# Binding a Bacteroidota C_GCAxxG_C_C family protein with a two-helix interface

## The target and its site

The target was a C_GCAxxG_C_C family protein from Bacteroidota; the sequence shown may be only one domain of it. No laboratory measurements were made: the structures and the effects on binding alike are computational predictions.

Target sequence: MKGKTQKDFNAMSKSEQALSLFKNGYNCAQAILVAFANEAGVDAEMAFSMASGLGGGVGRTQNICGAINAGAIVLGMRLGRYQPGDNDAKNDVAYLVGQFVSECRKELGSTNCHELLKIDINNLRLKKQAADSGHLAMVCNNAVSKSAEILERFLAEKPIDD

The binder was a minibinder of 93 residues.

Starting sequence: NEKMSIGEMPEIGDKIRAAMAALPPEQKDDEADEIIESFAGHHMASLRRGLTAKELLERFLSFLQKRLKKFPNSASLKAAIEVVQARLKELSQ

Predicted complex (target, then binder):
Amino acid sequence: MKGKTQKDFNAMSKSEQALSLFKNGYNCAQAILVAFANEAGVDAEMAFSMASGLGGGVGRTQNICGAINAGAIVLGMRLGRYQPGDNDAKNDVAYLVGQFVSECRKELGSTNCHELLKIDINNLRLKKQAADSGHLAMVCNNAVSKSAEILERFLAEKPIDD
Amino acid sequence: NEKMSIGEMPEIGDKIRAAMAALPPEQKDDEADEIIESFAGHHMASLRRGLTAKELLERFLSFLQKRLKKFPNSASLKAAIEVVQARLKELSQ
Repeated sequence: MKGKTQKDFNAMSKSEQALSLFKNGYNCAQAILVAFANEAGVDAEMAFSMASGLGGGVGRTQNICGAINAGAIVLGMRLGRYQPGDNDAKNDVAYLVGQFVSECRKELGSTNCHELLKIDINNLRLKKQAADSGHLAMVCNNAVSKSAEILERFLAEKPIDD
Repeated sequence: NEKMSIGEMPEIGDKIRAAMAALPPEQKDDEADEIIESFAGHHMASLRRGLTAKELLERFLSFLQKRLKKFPNSASLKAAIEVVQARLKELSQ
């Protein structure tokens, strides 16, 4: 029954959903944004496309972690639908996203992809060594799972009116 | 016959990954990563086209079988084909 397969996925926690997508070939940003696509108000195909350039700490520049960056997008799509000129709403969204990023930093030790991985992912020999040893999975699975857990909590604490 | 959803991605992908991970170390090969990447691509392409899970798996099976002709000794390809064929059998009931 087709509905059973989607029901099984929906029954997983958000962390489990995101991690499952990541393990099956999505980049870290895609894993988060697709798992939270409904909360962001976009379909899964749009979420995948929107997040496509954010892996590897934005285009493999190893800046902000793609999972954290995708979480900021979800919060913005959910809570940032204010009109231009509403400075109170603008400041409230920025503060909320700042708190989300701070919680991720506290839980992970850094929000920067290079600081988390400690290797240059554009050096293919080093990347392969890190993949073969399980280091990439250990670091990035944790980043995806924890970012999803924190994001889900933030969405629950600041629901918008339906 | 219903349009597939995001749930088919991990449901099928996890079974393929598990089957390849269960292979003896001497049978593991470099096709495993390509198989997972290719499945993610086929799944997203099928999602965009509104295809059913059966249609996804028929297309992916064809891809795997073509690739097996190129790499006939790949245990990873054989394991993935078995998973996909088993799932197709379920969907045909």

The site on the target was mostly helical. It took in K2, T5, Q6 and F9 near the N-terminus, S20 to N24, the loop residues G25 and Y26, then V34, A44 to S49, and K128. It mixed greasy surface (F9, L21, V34, F48) with polar and charged groups.

The binder met it with two helices and the loop before the first. In that loop, S5 hydrogen-bonded to target Q6. Along helix 1, I6 and P10 lay against target F9, M9 reached target L21, N24 and Y26, and D14 hydrogen-bonded to target N24. On helix 2, M44 covered target E45 and F48, while R48 formed a salt bridge with target E45.

## 1. S to Y at position 5

This mutation replaced the small loop serine that touched and hydrogen-bonded to target Q6. Predicted affinity fell. Y5 lay against target Q6 and F9, but the hydrogen bond was gone and the whole pose moved. The binder's G7 also lost its backbone hydrogen bond to target Q6. Tyrosine's bulk probably disturbed the close approach of the loop.

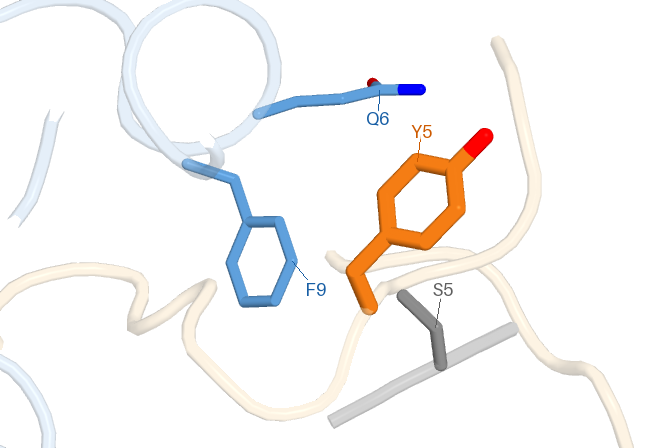
Close-up of S to Y at position 5 with target residues Q6 and F9; the old side chain is gray, the new one orange and the target's residues blue. In every panel, a dashed line is a polar contact in that particular model; the text goes by what most predictions agree on, which may be fewer bonds.

## 2. E to Q at position 11

In the current lead, still the starting design, E11 on helix 1 rested against target T5. The mutation kept the side chain's length but removed its negative charge. It was predicted to weaken binding. Q11 still touched target T5, so the listed contacts do not explain the drop; the lost charge may matter, since lysines lie nearby on the target.

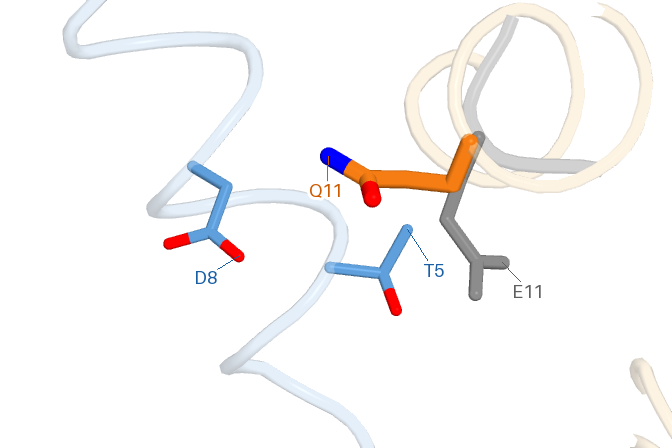
Close-up of E to Q at position 11 with target residues T5 and D8.

## 3. E to S at position 11

The same glutamate, with its contact to target T5, was replaced by a much shorter polar residue. The variant was predicted to be deleterious relative to the current lead. S11 made no steady contact with the target. Both the shorter reach and the missing negative charge are plausible reasons.

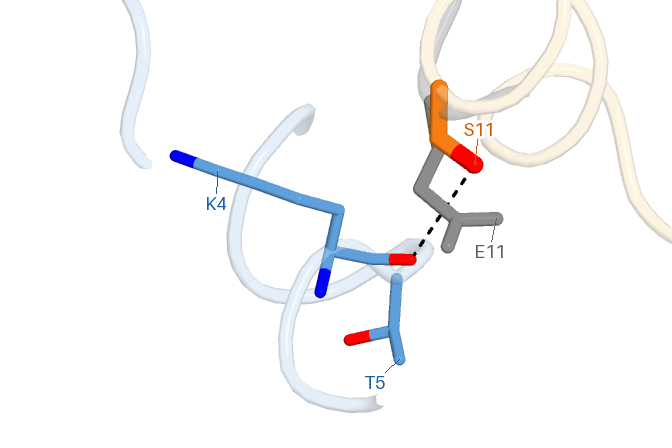
Close-up of E to S at position 11 with target residues K4 and T5.

## 4. M to N at position 9, M to F at position 20, L to Q at position 47

M9 packed against target L21, N24 and Y26. M20 had no steady target contact, and L47 only grazed target A44. Together, the three mutations were predicted to diminish binding. The pose shifted: N9 was left with a backbone-to-backbone hydrogen bond to target K4, and the binder's I6 and P10 both lost target F9. Less greasy contact may have contributed, but the variant cannot show which mutation was responsible.

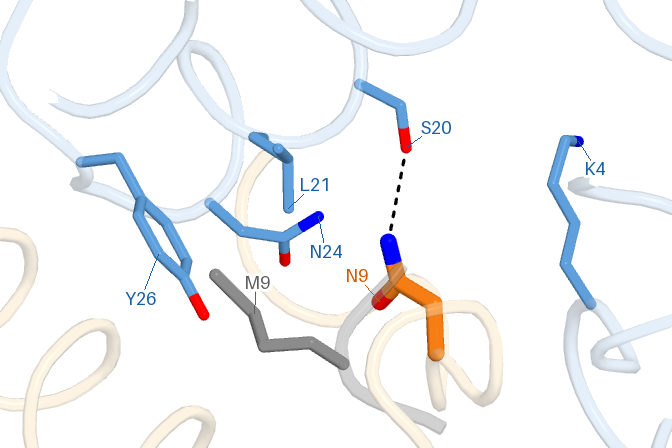
Close-up of M to N at position 9 with target residues K4, S20, L21, N24 and Y26.

## 5. I to L at position 6, P to V at position 10, H to Y at position 43

I6 packed on target F9 and V34, P10 packed on target F9, and H43 sat at the margin near target Y26. Predicted affinity increased with the three mutations together, and this variant became the current lead. L6 now touched target F9, L21 and V34, and its backbone hydrogen-bonded to target Q6. V10 kept target F9, while Y43 remained marginal. The broader greasy contact of L6 is a likely contributor, though the mutations were not separated.

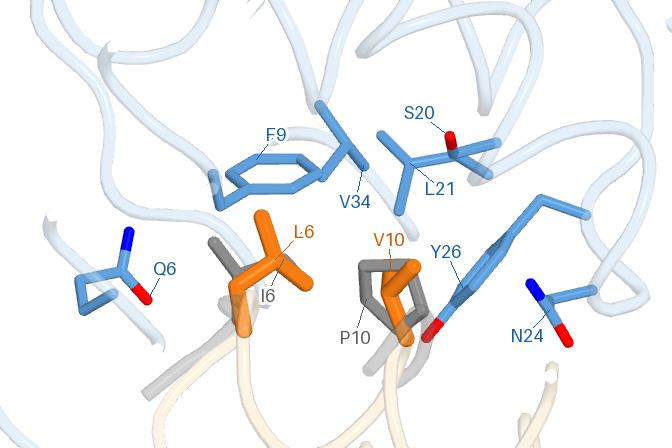
Close-up of I to L at position 6 and P to V at position 10 with target residues Q6, F9, S20, L21, N24, Y26 and V34.

## 6. G to L at position 7, R to H at position 17, I to S at position 36

In the current lead, the backbone of G7 hydrogen-bonded to target Q6. R17 lay along target K23, hydrogen-bonding to its backbone and also to target N24, and I36 packed on target N24. The combined variant was predicted to weaken binding greatly. The model gave no reliable placement, so new contacts cannot be read. Leucine's added bulk at position 7 could have been hard to fit, but the other two mutations are equally open to blame.

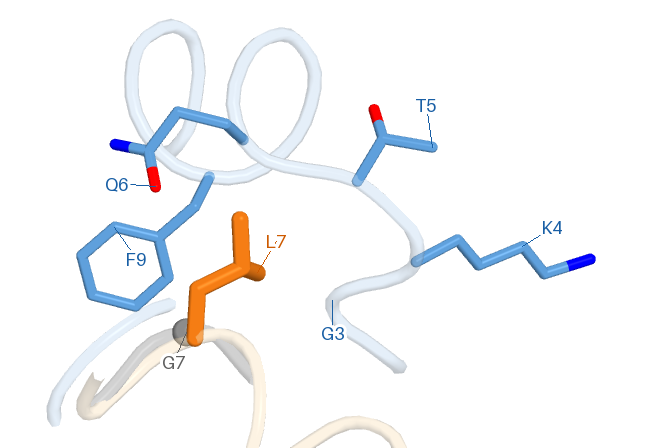
Close-up of G to L at position 7 with target residues G3, K4, T5, Q6 and F9.

## 7. I to M at position 36

I36, on helix 2, packed on target N24; this mutation exchanged a branched greasy side chain for a longer, more flexible one. It was predicted to strengthen binding and was carried forward as the current lead. M36 kept target N24. Elsewhere, the backbone of D14 gained a hydrogen bond to target N24 and M44 gained target A44, while L6 lost target V34. Methionine's flexibility may have let it settle more easily here.

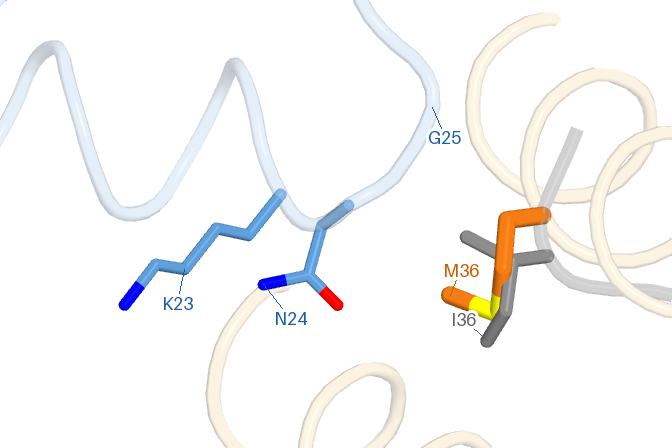
Close-up of I to M at position 36 with target residues K23, N24 and G25.

## 8. D to E at position 33

D33, on helix 2, had no steady contact with the target. The mutation retained its negative charge and lengthened the side chain. It was predicted to be neutral, and the current lead was kept. E33 came just within reach of target K127. Opposite charges should attract, but so slight a contact probably added little.

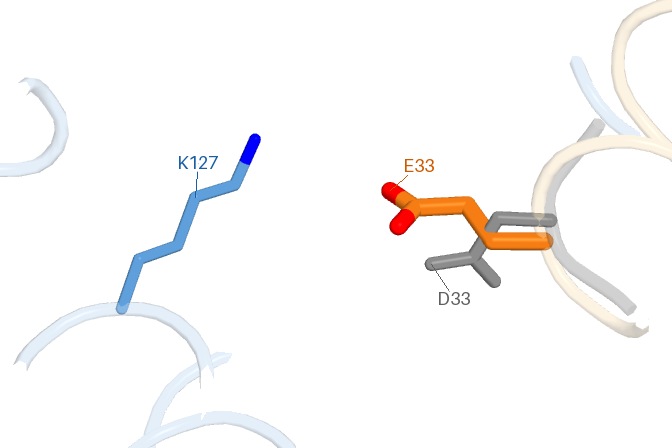
Close-up of D to E at position 33 with target residue K127.

## 9. V to S at position 10, E to Q at position 11, E to T at position 37

V10 packed on target F9, E11 on target T5, and E37 skimmed target G25. Predicted affinity fell sharply when all three changed. Yet S10 still touched target F9 and gained a hydrogen bond to target S20, Q11 kept target T5, and T37 stayed marginal. The contacts therefore do not account for the size of the loss. Serine offers less greasy surface to target F9, which may be part of it, but the effects remain entangled.

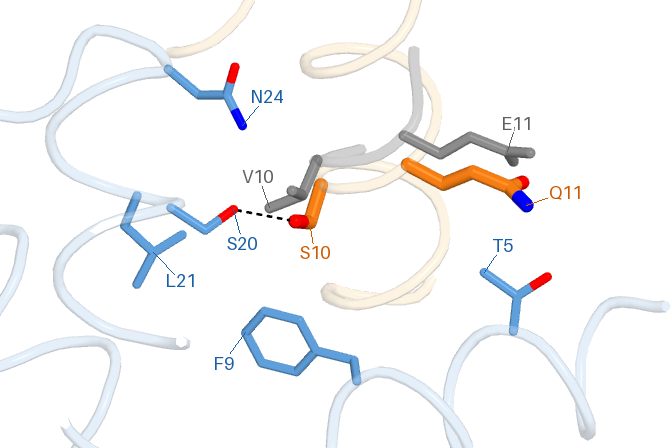
Close-up of V to S at position 10 and E to Q at position 11 with target residues T5, F9, S20, L21 and N24.

## 10. G to Q at position 13, G to M at position 41, L to W at position 47

All three positions lay at the edge of contact in the current lead: G13 beside target N24, G41 beside target F48, and L47 beside target A44 and E45. Every mutation enlarged the side chain. The variant was predicted to be strongly deleterious, with no dependable pose to inspect. Crowding between the helices and the target is a reasonable suspicion, but it cannot be pinned on one position.

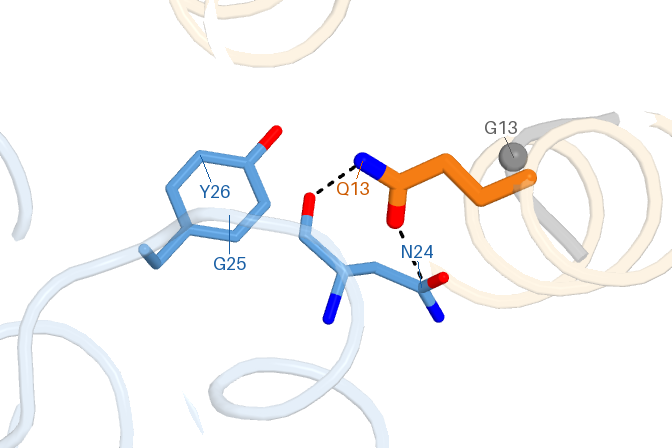
Close-up of G to Q at position 13 with target residues N24, G25 and Y26.

## 11. D to Y at position 14, M to F at position 44, L to K at position 47

D14 hydrogen-bonded to target N24 through its backbone and through a further hydrogen bond. M44 packed on target Y26, V34, A44, E45 and F48, and L47 brushed target A44 and E45. Together, the mutations were predicted to diminish binding severely. The modelled placement was too uncertain to give new contacts. Replacing flexible M44 with a rigid aromatic ring may have spoiled its fit, though the variant does not isolate that mutation.

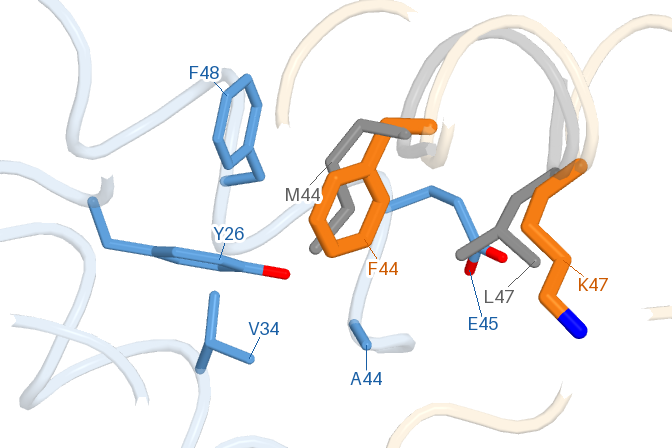
Close-up of M to F at position 44 and L to K at position 47 with target residues Y26, V34, A44, E45 and F48.

## 12. V to F at position 10

In the current lead, V10 packed on target F9. This mutation kept the position greasy but made it larger and aromatic. It was predicted to weaken binding by a wide margin. F10 did reach more of the target, touching F9, S20, L21 and N24. However, S5 lost its contact and hydrogen bond to target Q6, and G7 lost its backbone hydrogen bond there. The larger ring probably pushed the start of the binder out of place.

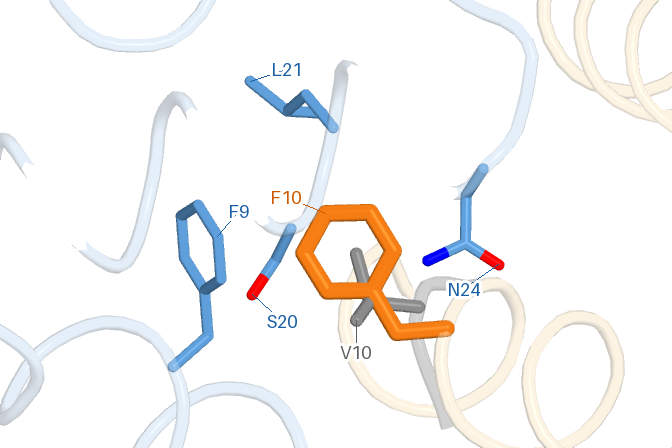
Close-up of V to F at position 10 with target residues F9, S20, L21 and N24.

## 13. G to Y at position 13

G13 just met target N24, and the mutation put a large aromatic side chain in place of none. Predicted affinity decreased markedly, and the model found no trustworthy pose. With only this position changed, the likeliest reason is that helix 1 runs too close to the target here for so large a side chain.

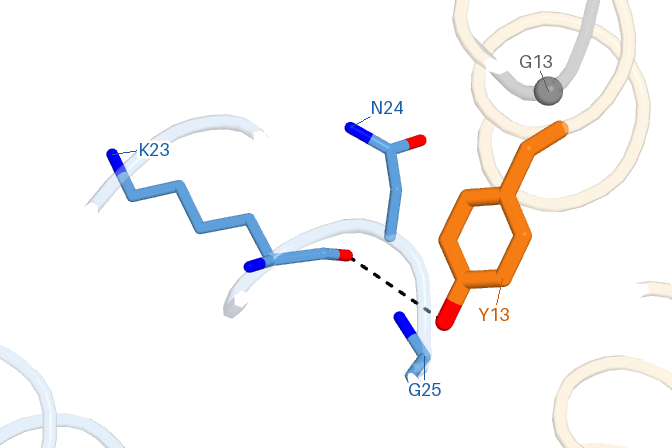
Close-up of G to Y at position 13 with target residues K23, N24 and G25.

## 14. A to E at position 40

A40, on helix 2, packed on target G25 and Y26. The mutation introduced a longer, negatively charged side chain. It was predicted to be highly deleterious, and the resulting pose was too unsure to read. Size, charge or both may have been unwelcome against this loop.

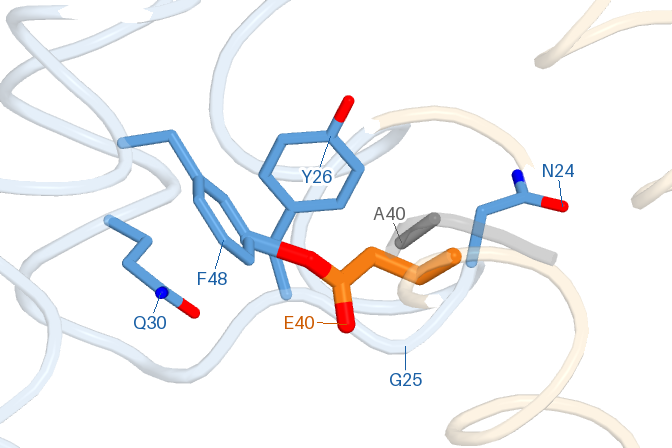
Close-up of A to E at position 40 with target residues N24, G25, Y26, Q30 and F48.

## 15. M to N at position 9

In the current lead, M9 packed only on target Y26, a narrower role than in the starting design. Here its replacement by asparagine was tested alone. The mutation was predicted to boost binding, and the variant became the current lead. N9 hydrogen-bonded to target Y26 and L6 regained target V34, while R17 lost its hydrogen bond to target N24 and A40 lost target G25. A polar partner for tyrosine's hydroxyl-bearing ring may explain the gain.

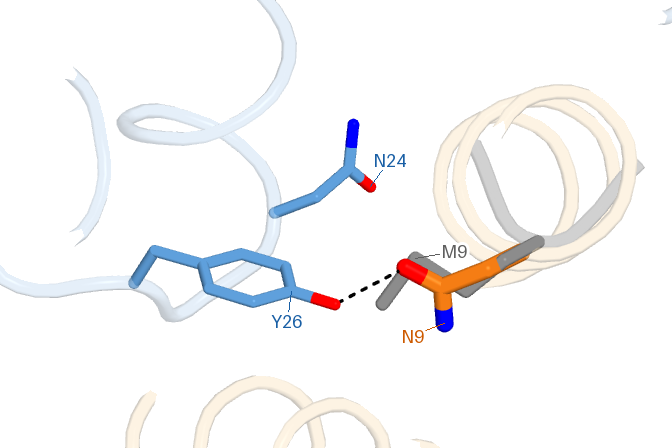
Close-up of M to N at position 9 with target residues N24 and Y26.

## The best design

The last variant was the best overall, with predicted binding far stronger than that of the starting design. It carried I to L at position 6, M to N at 9, P to V at 10, I to M at 36 and H to Y at 43.

Final sequence: NEKMSLGENVEIGDKIRAAMAALPPEQKDDEADEIMESFAGHYMASLRRGLTAKELLERFLSFLQKRLKKFPNSASLKAAIEVVQARLKELSQ

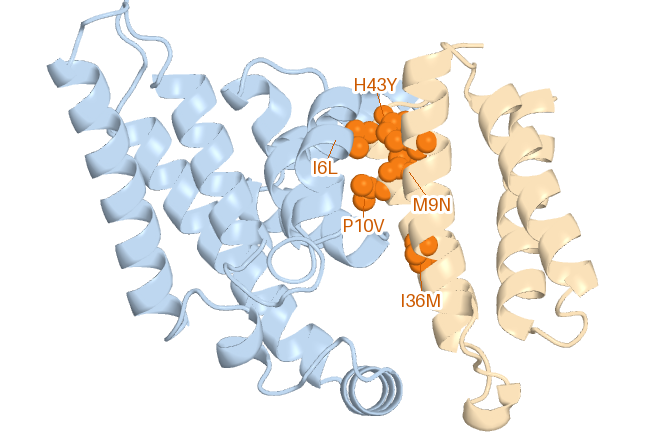
The whole final complex, with the target pale blue, the binder pale orange and the side chains that differ from the start shown as orange spheres.

## What this target wants from a binder

The predictions favored a close-fitting helix 1. Binder L6 and V10 supplied greasy contact to target F9, with L6 also reaching L21 and V34. Position 10 appeared to want a modest greasy side chain: phenylalanine was strongly unfavorable alone, and serine failed only in company. Serine at 5 suited target Q6 better than tyrosine, and glutamate at 11 was preferred to glutamine or serine.

At position 9, asparagine was favored in the improved design, where it met target Y26; its earlier appearance in a weaker combination suggests that context matters. Glycine at 13 should be kept, since tyrosine there was predicted to be very harmful. Glycine at 7, D14 and R17 also merit caution, but their replacements were tested only in combinations.

On helix 2, the predictions favored methionine over isoleucine at 36, against target N24, and small alanine over glutamate at 40, beside target Y26. M44 spanned target Y26, V34, A44, E45 and F48, while R48 offered a positive charge to target E45. Keeping both is sensible, although R48 was never varied and M44 never alone. Position 47 remains unresolved, and position 33 tolerated either acidic residue. Above all, the predictions advise against adding bulk where the helices run close to the target.